Researcher: The target is an archaeal SRPBCC domain-containing protein, possibly just one domain of it, and the binder is a nanobody.

Target sequence: MESLKFEVKVVAPLGEVYEAWLDTDTIKKWFSPEAHIDPRLEGAYELFFDPKDHDHMSTKGCTITQFKPKELLGFSWKGPDQYAELMNEPTPSTQVKVDFREENGETRLSLEHTGWGEGEQWAEAREWHRSAWEDVLAQLKSFMSGK

Starting nanobody: EVQLVESGGGLVQAGDSLRLSCTASGRTVIIHAMAWFRQAPGKEREFVSVIKLARGTTDYADSVRGRFSISADSAKNTVYLQMNSLKPEDTAVYYCAVIEYAFGGPFNSPEDYDHWGQGTQVTVSS

The two are predicted to dock like this:
Amino acid sequence: MESLKFEVKVVAPLGEVYEAWLDTDTIKKWFSPEAHIDPRLEGAYELFFDPKDHDHMSTKGCTITQFKPKELLGFSWKGPDQYAELMNEPTPSTQVKVDFREENGETRLSLEHTGWGEGEQWAEAREWHRSAWEDVLAQLKSFMSGK
Amino acid sequence: EVQLVESGGGLVQAGDSLRLSCTASGRTVIIHAMAWFRQAPGKEREFVSVIKLARGTTDYADSVRGRFSISADSAKNTVYLQMNSLKPEDTAVYYCAVIEYAFGGPFNSPEDYDHWGQGTQVTVSS
């Protein structure tokens, strides 16, 4: 199945936008209320969308798969509980890649989510994520512009 | 912790209008979406309406679609519910609720919500 692709212009310096994906105090202001991130290749990239239960609605166990400061951040991904058997078992099968480019003192961010399987359940999971990414990226834009 | 303060409830007659408001305050917290739920005596808390703050996207329960309108002032973390053409079956305690995280949807279940207000009573007499 084709990847999800998004392109977003963020009215903020590249360094600040890049750090917003890695700094746990910042990430909780736009993406996930709790996170554990070790900013290095193969370091943890764990987002906890339910702070009361880290074993559910989370990317626990996911890692940074591509790491190039101020240019590129890639990480493995886990789907929500309703798609967990499909997306996460026996191991997480999807990947997120974020490319950052400076544009006139602002940032152009490109996000690609790959690894979608075939069939109706995969199509539903992909559409769920398309809508979720649209919301989250709009939140990033709003957060960074209001700083 | 997020604190939610509702206002605007009261006693009205069928066909009247009311406007509810709810302000979220507290320490640094992501407010992704704000919603209204209601609970009539002897019934479970049910979804009324939601607004996602970053894009202003709204949704409504079928029972209120076309009569109720949700809006927000995201700069003040305040949500409004304009309730028009009220019916006796709209009688309930109306609760404001928020979601702190930004990933997922459709946000129409009470279990999706992290923080709740105390509720404001709306009573519609015939």

What does the site look like?

Modeller: Numbering each chain sequentially, the target offers a helix running from Trp128 to Gln139, with acidic Glu134 and Asp135, beside aromatic residues including Phe31, Phe49 and Trp77. The nanobody's CDR3 sits among the aromatics, while CDR1 and CDR2 meet the helix. All structures and outcomes here are computed predictions about the interface, not measurements.

Researcher: What happens with A54S in CDR2, plus A102I and F103I in CDR3?

Modeller: Binder Ala54 rests on target Ala138 and Gln139, Ala102 only grazes the site, and Phe103 nestles among target Phe31, Phe49, Trp77, Trp128 and Trp133. The calculation strongly disfavors this variant and finds no reliable pose. Losing the ring is a plausible cause, though the swaps cannot be separated.

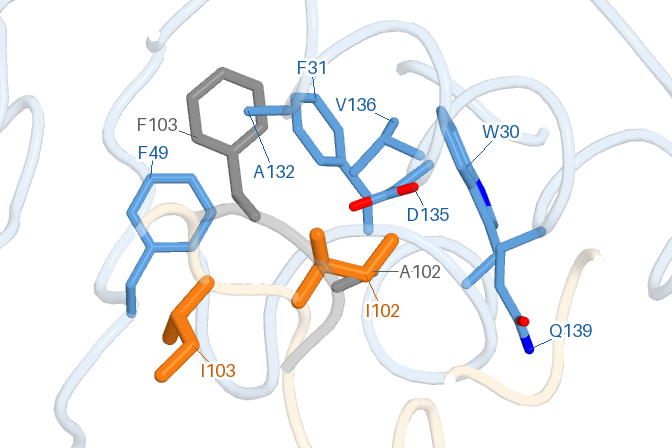
F103I and A102I overlaid on the earlier pose near target Phe31, Phe49 and Val136, with old side chains gray, new ones orange and target residues blue. Here and below, any dashes link polar atoms that lie close in one sampled model; only those that persist from model to model count as bonds in the text.

Researcher: And I30E with F103A?

Modeller: Binder Ile30, in CDR1, leans on target Lys29, and Phe103 fills the aromatic pocket. The pair is expected to reduce affinity greatly, leaving the placement uncertain. Alanine would leave that pocket mostly empty, although the glutamate may contribute.

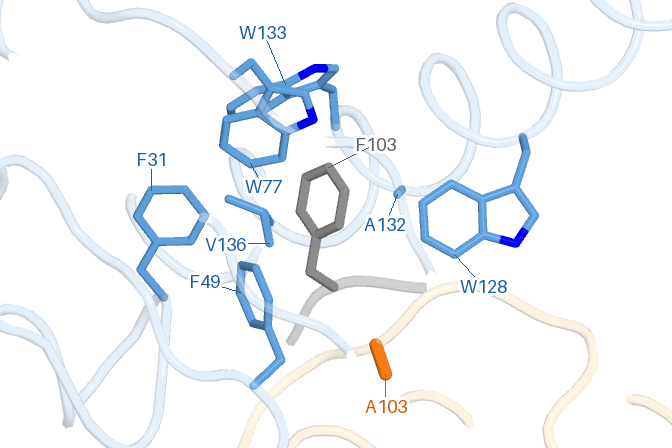
F103A overlaid on the earlier pose among target Phe31, Phe49, Trp77 and Trp133.

Researcher: What about G104R in CDR3?

Modeller: Gly104 just brushes target Trp128, Ala132 and Asp135. This swap is strongly favored by the calculation and becomes the parent sequence, the best so far, on which further swaps are made. The arginine lies against target Phe49 and hydrogen-bonds to its backbone, while binder Lys52 gains a hydrogen bond to target Ser131. The long side chain probably reaches surface that glycine cannot.

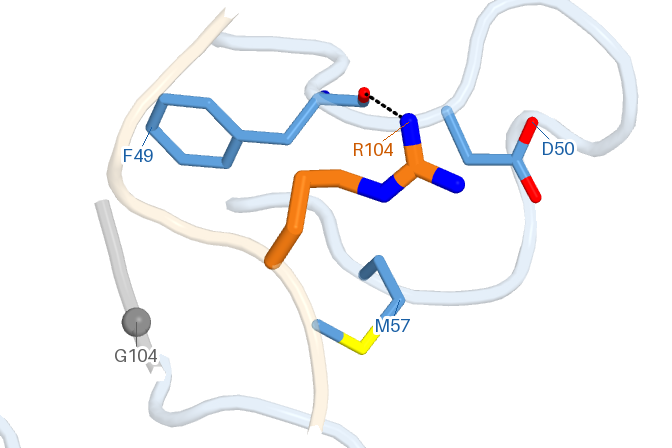
G104R near target Phe49, Asp50 and Met57, with the old binder overlaid on the new pose.

Researcher: How do K52R and P106F fare together?

Modeller: Lys52, in CDR2, bonds to target Ser131 and forms a salt bridge with Asp135; Pro106, in CDR3, skims target Gln82. The pair is expected to enhance affinity greatly and joins the parent sequence. Arg52 keeps the lysine's partners, and Phe106 settles against target Pro80, Gln82, Tyr83 and Trp128. Binder Arg104 shifts from target Phe49 to Asp50, and binder Arg55 loses its salt bridge to Asp135. The new aromatic packing looks helpful, but neither swap is isolated.

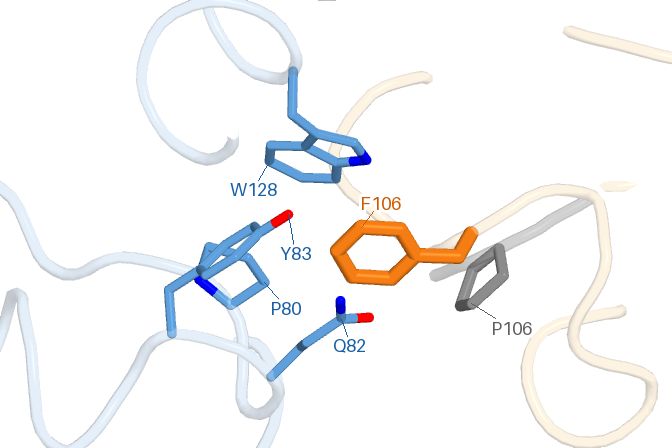
P106F beside target Pro80, Gln82, Tyr83 and Trp128.

Researcher: What does R104E do?

Modeller: Arg104 now forms a salt bridge with target Asp50. Reversing its charge is heavily disfavored by the calculation, so arginine stays. Glutamate makes only glancing contact with target Phe49 and Met57, and is probably repelled by Asp50.

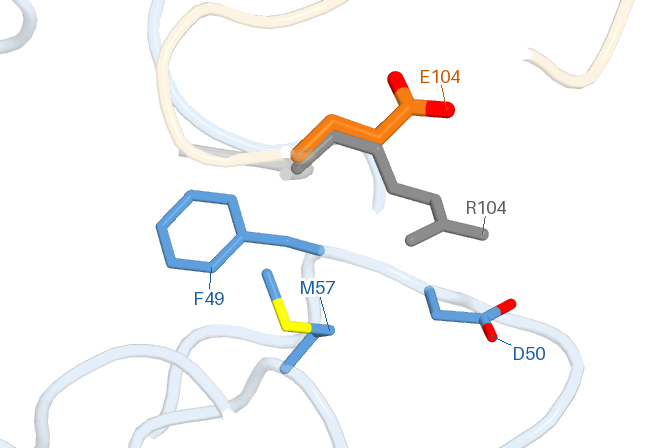
R104E near target Phe49, Asp50 and Met57.

Researcher: And V29D, in CDR1?

Modeller: Val29 has no persistent contact with the target. The swap is expected to reduce affinity and is dropped. Aspartate grazes target Gln139, and binder Ile30 loses a contact it had with target Trp30. Valine may help shape the loop, though the contacts say little.

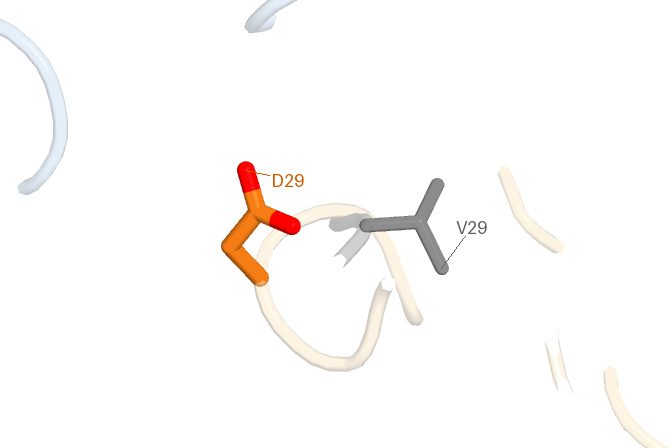
V29D, with the old binder overlaid on the new pose and no target residue close enough to draw.

Researcher: What about H32N in CDR1, with E100L and A102P in CDR3?

Modeller: Binder His32 rests on target Asp135, Ala102 on target Ala132, and Glu100 has no lasting partner. The calculation favors this variant, and all three swaps enter the parent sequence. Asn32 hydrogen-bonds to target Asp135 and Gln139, Pro102 lies along target Ala132, Asp135, Val136 and Gln139, and Leu100 stays clear. Binder Arg52 adds a backbone bond with target Ser131, and binder Gly105 regains one with target Trp128. A closer fit to the helix may explain the gain, but no single swap can be credited.

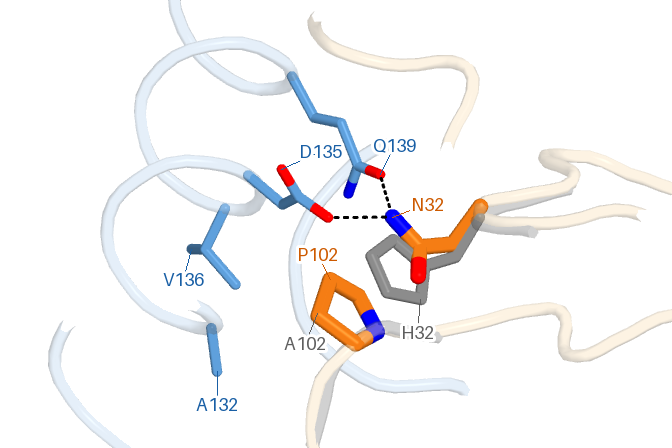
A102P and H32N beside target Ala132, Asp135, Val136 and Gln139.

Researcher: How does G105R compare?

Modeller: Gly105, in CDR3, makes that backbone hydrogen bond to target Trp128. A large reduction in affinity is expected, so glycine remains. Arginine reaches target Met57 and forms a salt bridge with Asp81, but the Trp128 bond goes, and binder Ala54, Arg55 and Pro102 each lose some packing on the helix. A side chain here probably displaces the loop, costing more than the salt bridge returns.

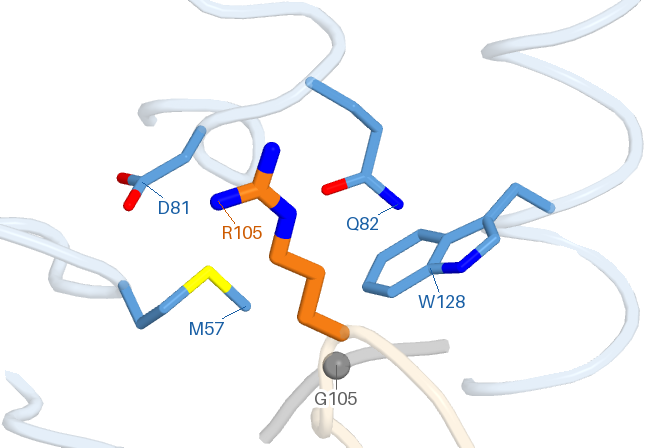
G105R near target Met57, Asp81, Gln82 and Trp128.

Researcher: What of A54V, Y101E and G105W?

Modeller: Binder Ala54 touches target Asp135 and Gln139, and Gly105 bonds to Trp128. Tyr101, in CDR3, hydrogen-bonds to the backbone of target Lys28 and covers Phe31, Ser32 and Pro33. The calculation comes down hard against this variant, which has no dependable pose and is set aside. Removing the tyrosine ring or crowding position 105 could each be responsible.

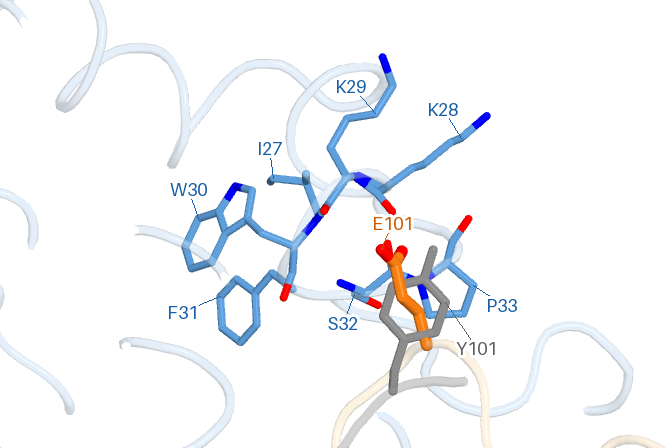
Y101E overlaid on the earlier pose near target Lys28, Phe31, Ser32 and Pro33.

Researcher: And R52I with R104F?

Modeller: Binder Arg52 holds target Ser131 and Asp135, while Arg104 pairs with target Asp50. Affinity is expected to fall sharply, with no trustworthy pose, so both arginines stay. Hydrophobic side chains cannot make either salt bridge, a likely reason, though each swap's share is unknown.

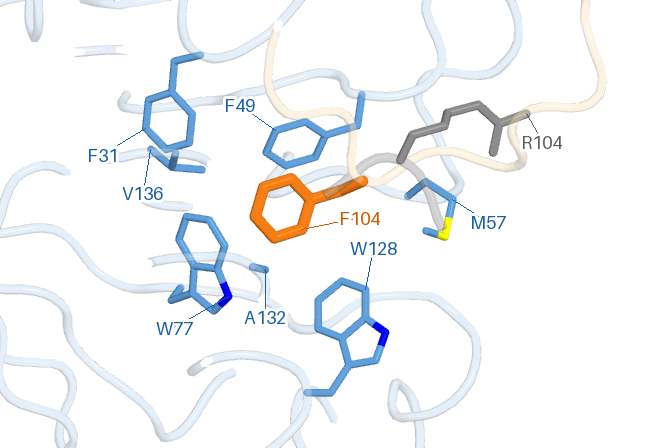
R104F with target Phe31, Phe49, Met57, Trp77 and Trp128.

Researcher: What does F106L do?

Modeller: Phe106 sits against target Pro80, Gln82, Tyr83 and Trp128. Leucine is disfavored by the calculation and is not kept. It only skims Gln82 and Trp128, and binder Arg104 trades its salt bridge with target Asp50 for contact with Phe49. The broad ring apparently covers this patch better and may steady the neighbouring arginine.

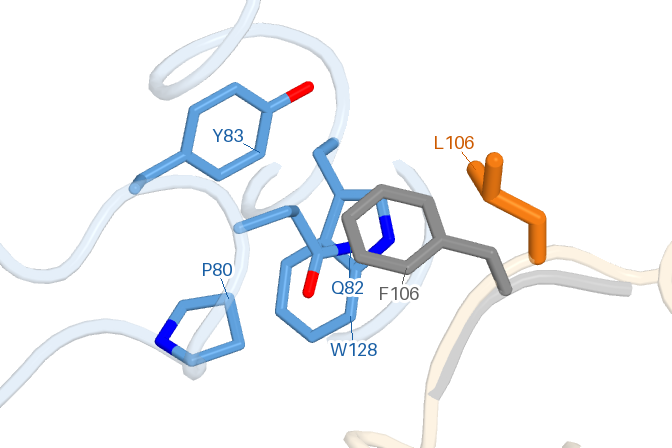
F106L beside target Pro80, Gln82, Tyr83 and Trp128.

Researcher: How about R104H?

Modeller: Arg104 is paired with target Asp50. This swap is expected to reduce affinity, leaving the parent sequence unchanged. Histidine merely brushes target Met57; being shorter and mostly uncharged, it probably cannot replace the salt bridge.

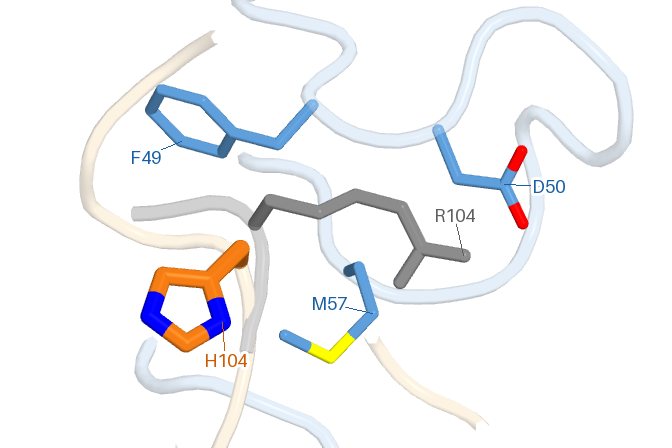
R104H near target Phe49, Asp50 and Met57.

Researcher: What happens with A54V, R104G and F106D?

Modeller: Binder Ala54 meets target Asp135 and Gln139, Arg104 meets Asp50, and Phe106 covers the Tyr83 patch. The variant is strongly disfavored by the calculation and goes no further. Val54 shifts to target Ala138, Gly104 and Asp106 hardly reach the target, and the backbone bonds involving binder Arg52 and Gly105 disappear. Losing both large CDR3 side chains fits the single swaps at those positions, while valine's effect is unresolved.

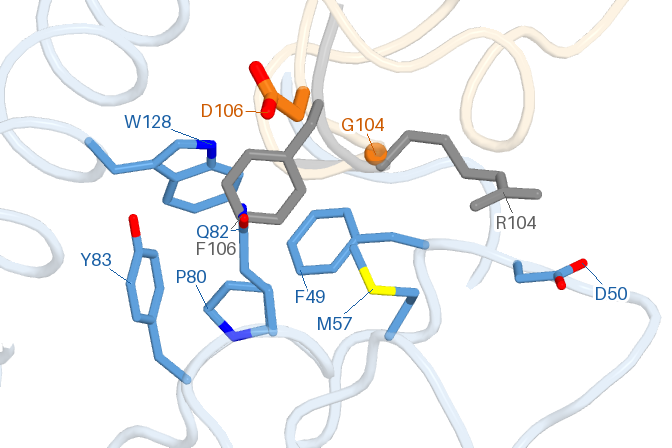
F106D and R104G near target Phe49, Asp50, Tyr83 and Trp128.

Researcher: And Y101P with F106Y?

Modeller: Binder Tyr101 spans target Lys28 and Phe31 to Pro33, and Phe106 lies by target Pro80 and Tyr83. The expectation is much lower affinity, with no settled pose, so neither is adopted. Proline removes the ring and hydroxyl and may distort the loop, but the added hydroxyl at 106 could also matter.

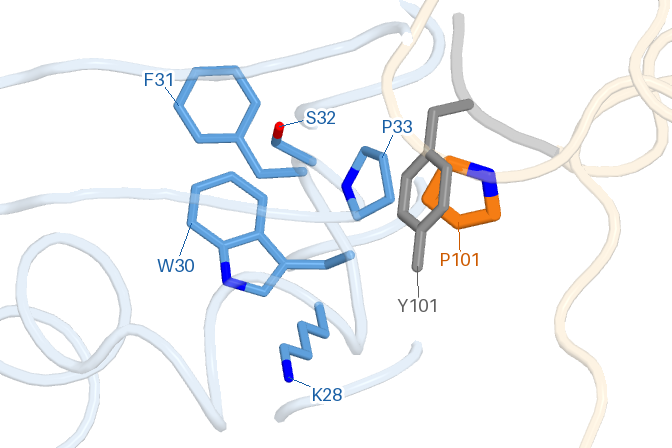
Y101P overlaid on the earlier pose near target Lys28, Phe31, Ser32 and Pro33.

Researcher: What does F103Y do?

Modeller: Phe103 occupies the target pocket lined by Phe31, Phe49, Trp77, Trp128, His129, Ala132, Trp133 and Val136. The calculation strongly disfavors tyrosine and cannot place the binder reliably, so phenylalanine stays. The pocket probably lacks room or a polar partner for the hydroxyl. Together with the isoleucine and alanine variants, this suggests a close fit to phenylalanine.

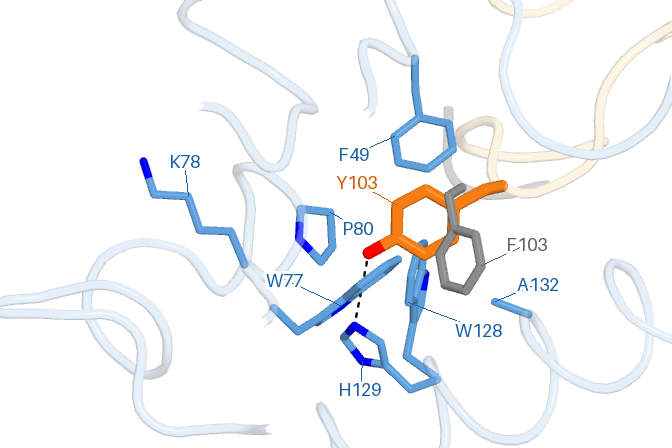
F103Y overlaid on the earlier pose among target Phe49, Trp77, Pro80 and His129.

Researcher: Which design is best overall?

Modeller: The one carrying H32N, K52R, E100L, A102P, G104R and P106F. It has a confidently predicted interface and is expected to bind far more strongly than the starting nanobody.

Final sequence: EVQLVESGGGLVQAGDSLRLSCTASGRTVIINAMAWFRQAPGKEREFVSVIRLARGTTDYADSVRGRFSISADSAKNTVYLQMNSLKPEDTAVYYCAVILYPFRGFFNSPEDYDHWGQGTQVTVSS

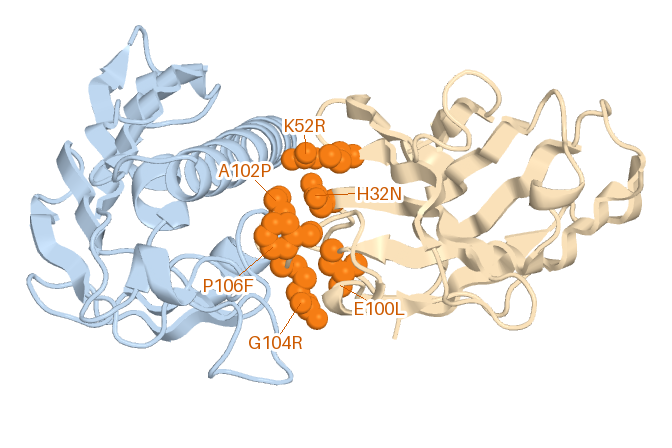
The final complex, with the target pale blue, the binder pale orange and side chains that differ from the start as orange spheres.

Researcher: What does this target want from a binder?

Modeller: The predictions favor a CDR3 with phenylalanine at 103 in the aromatic pocket, arginine at 104 by target Asp50, glycine at 105 against target Trp128, and phenylalanine at 106 on the Tyr83 patch. Along the target helix, they favor designs with binder Arg52 and Asn32 bonding to Asp135 and its neighbours and Pro102 packed close, while binder Tyr101 covers target Phe31 to Pro33. Support for these latter positions comes only from combined swaps. The calculation argues against a hydroxyl at binder position 103, an acidic or shorter side chain at 104, bulk at 105, losing the ring at 106 and aspartate at 29.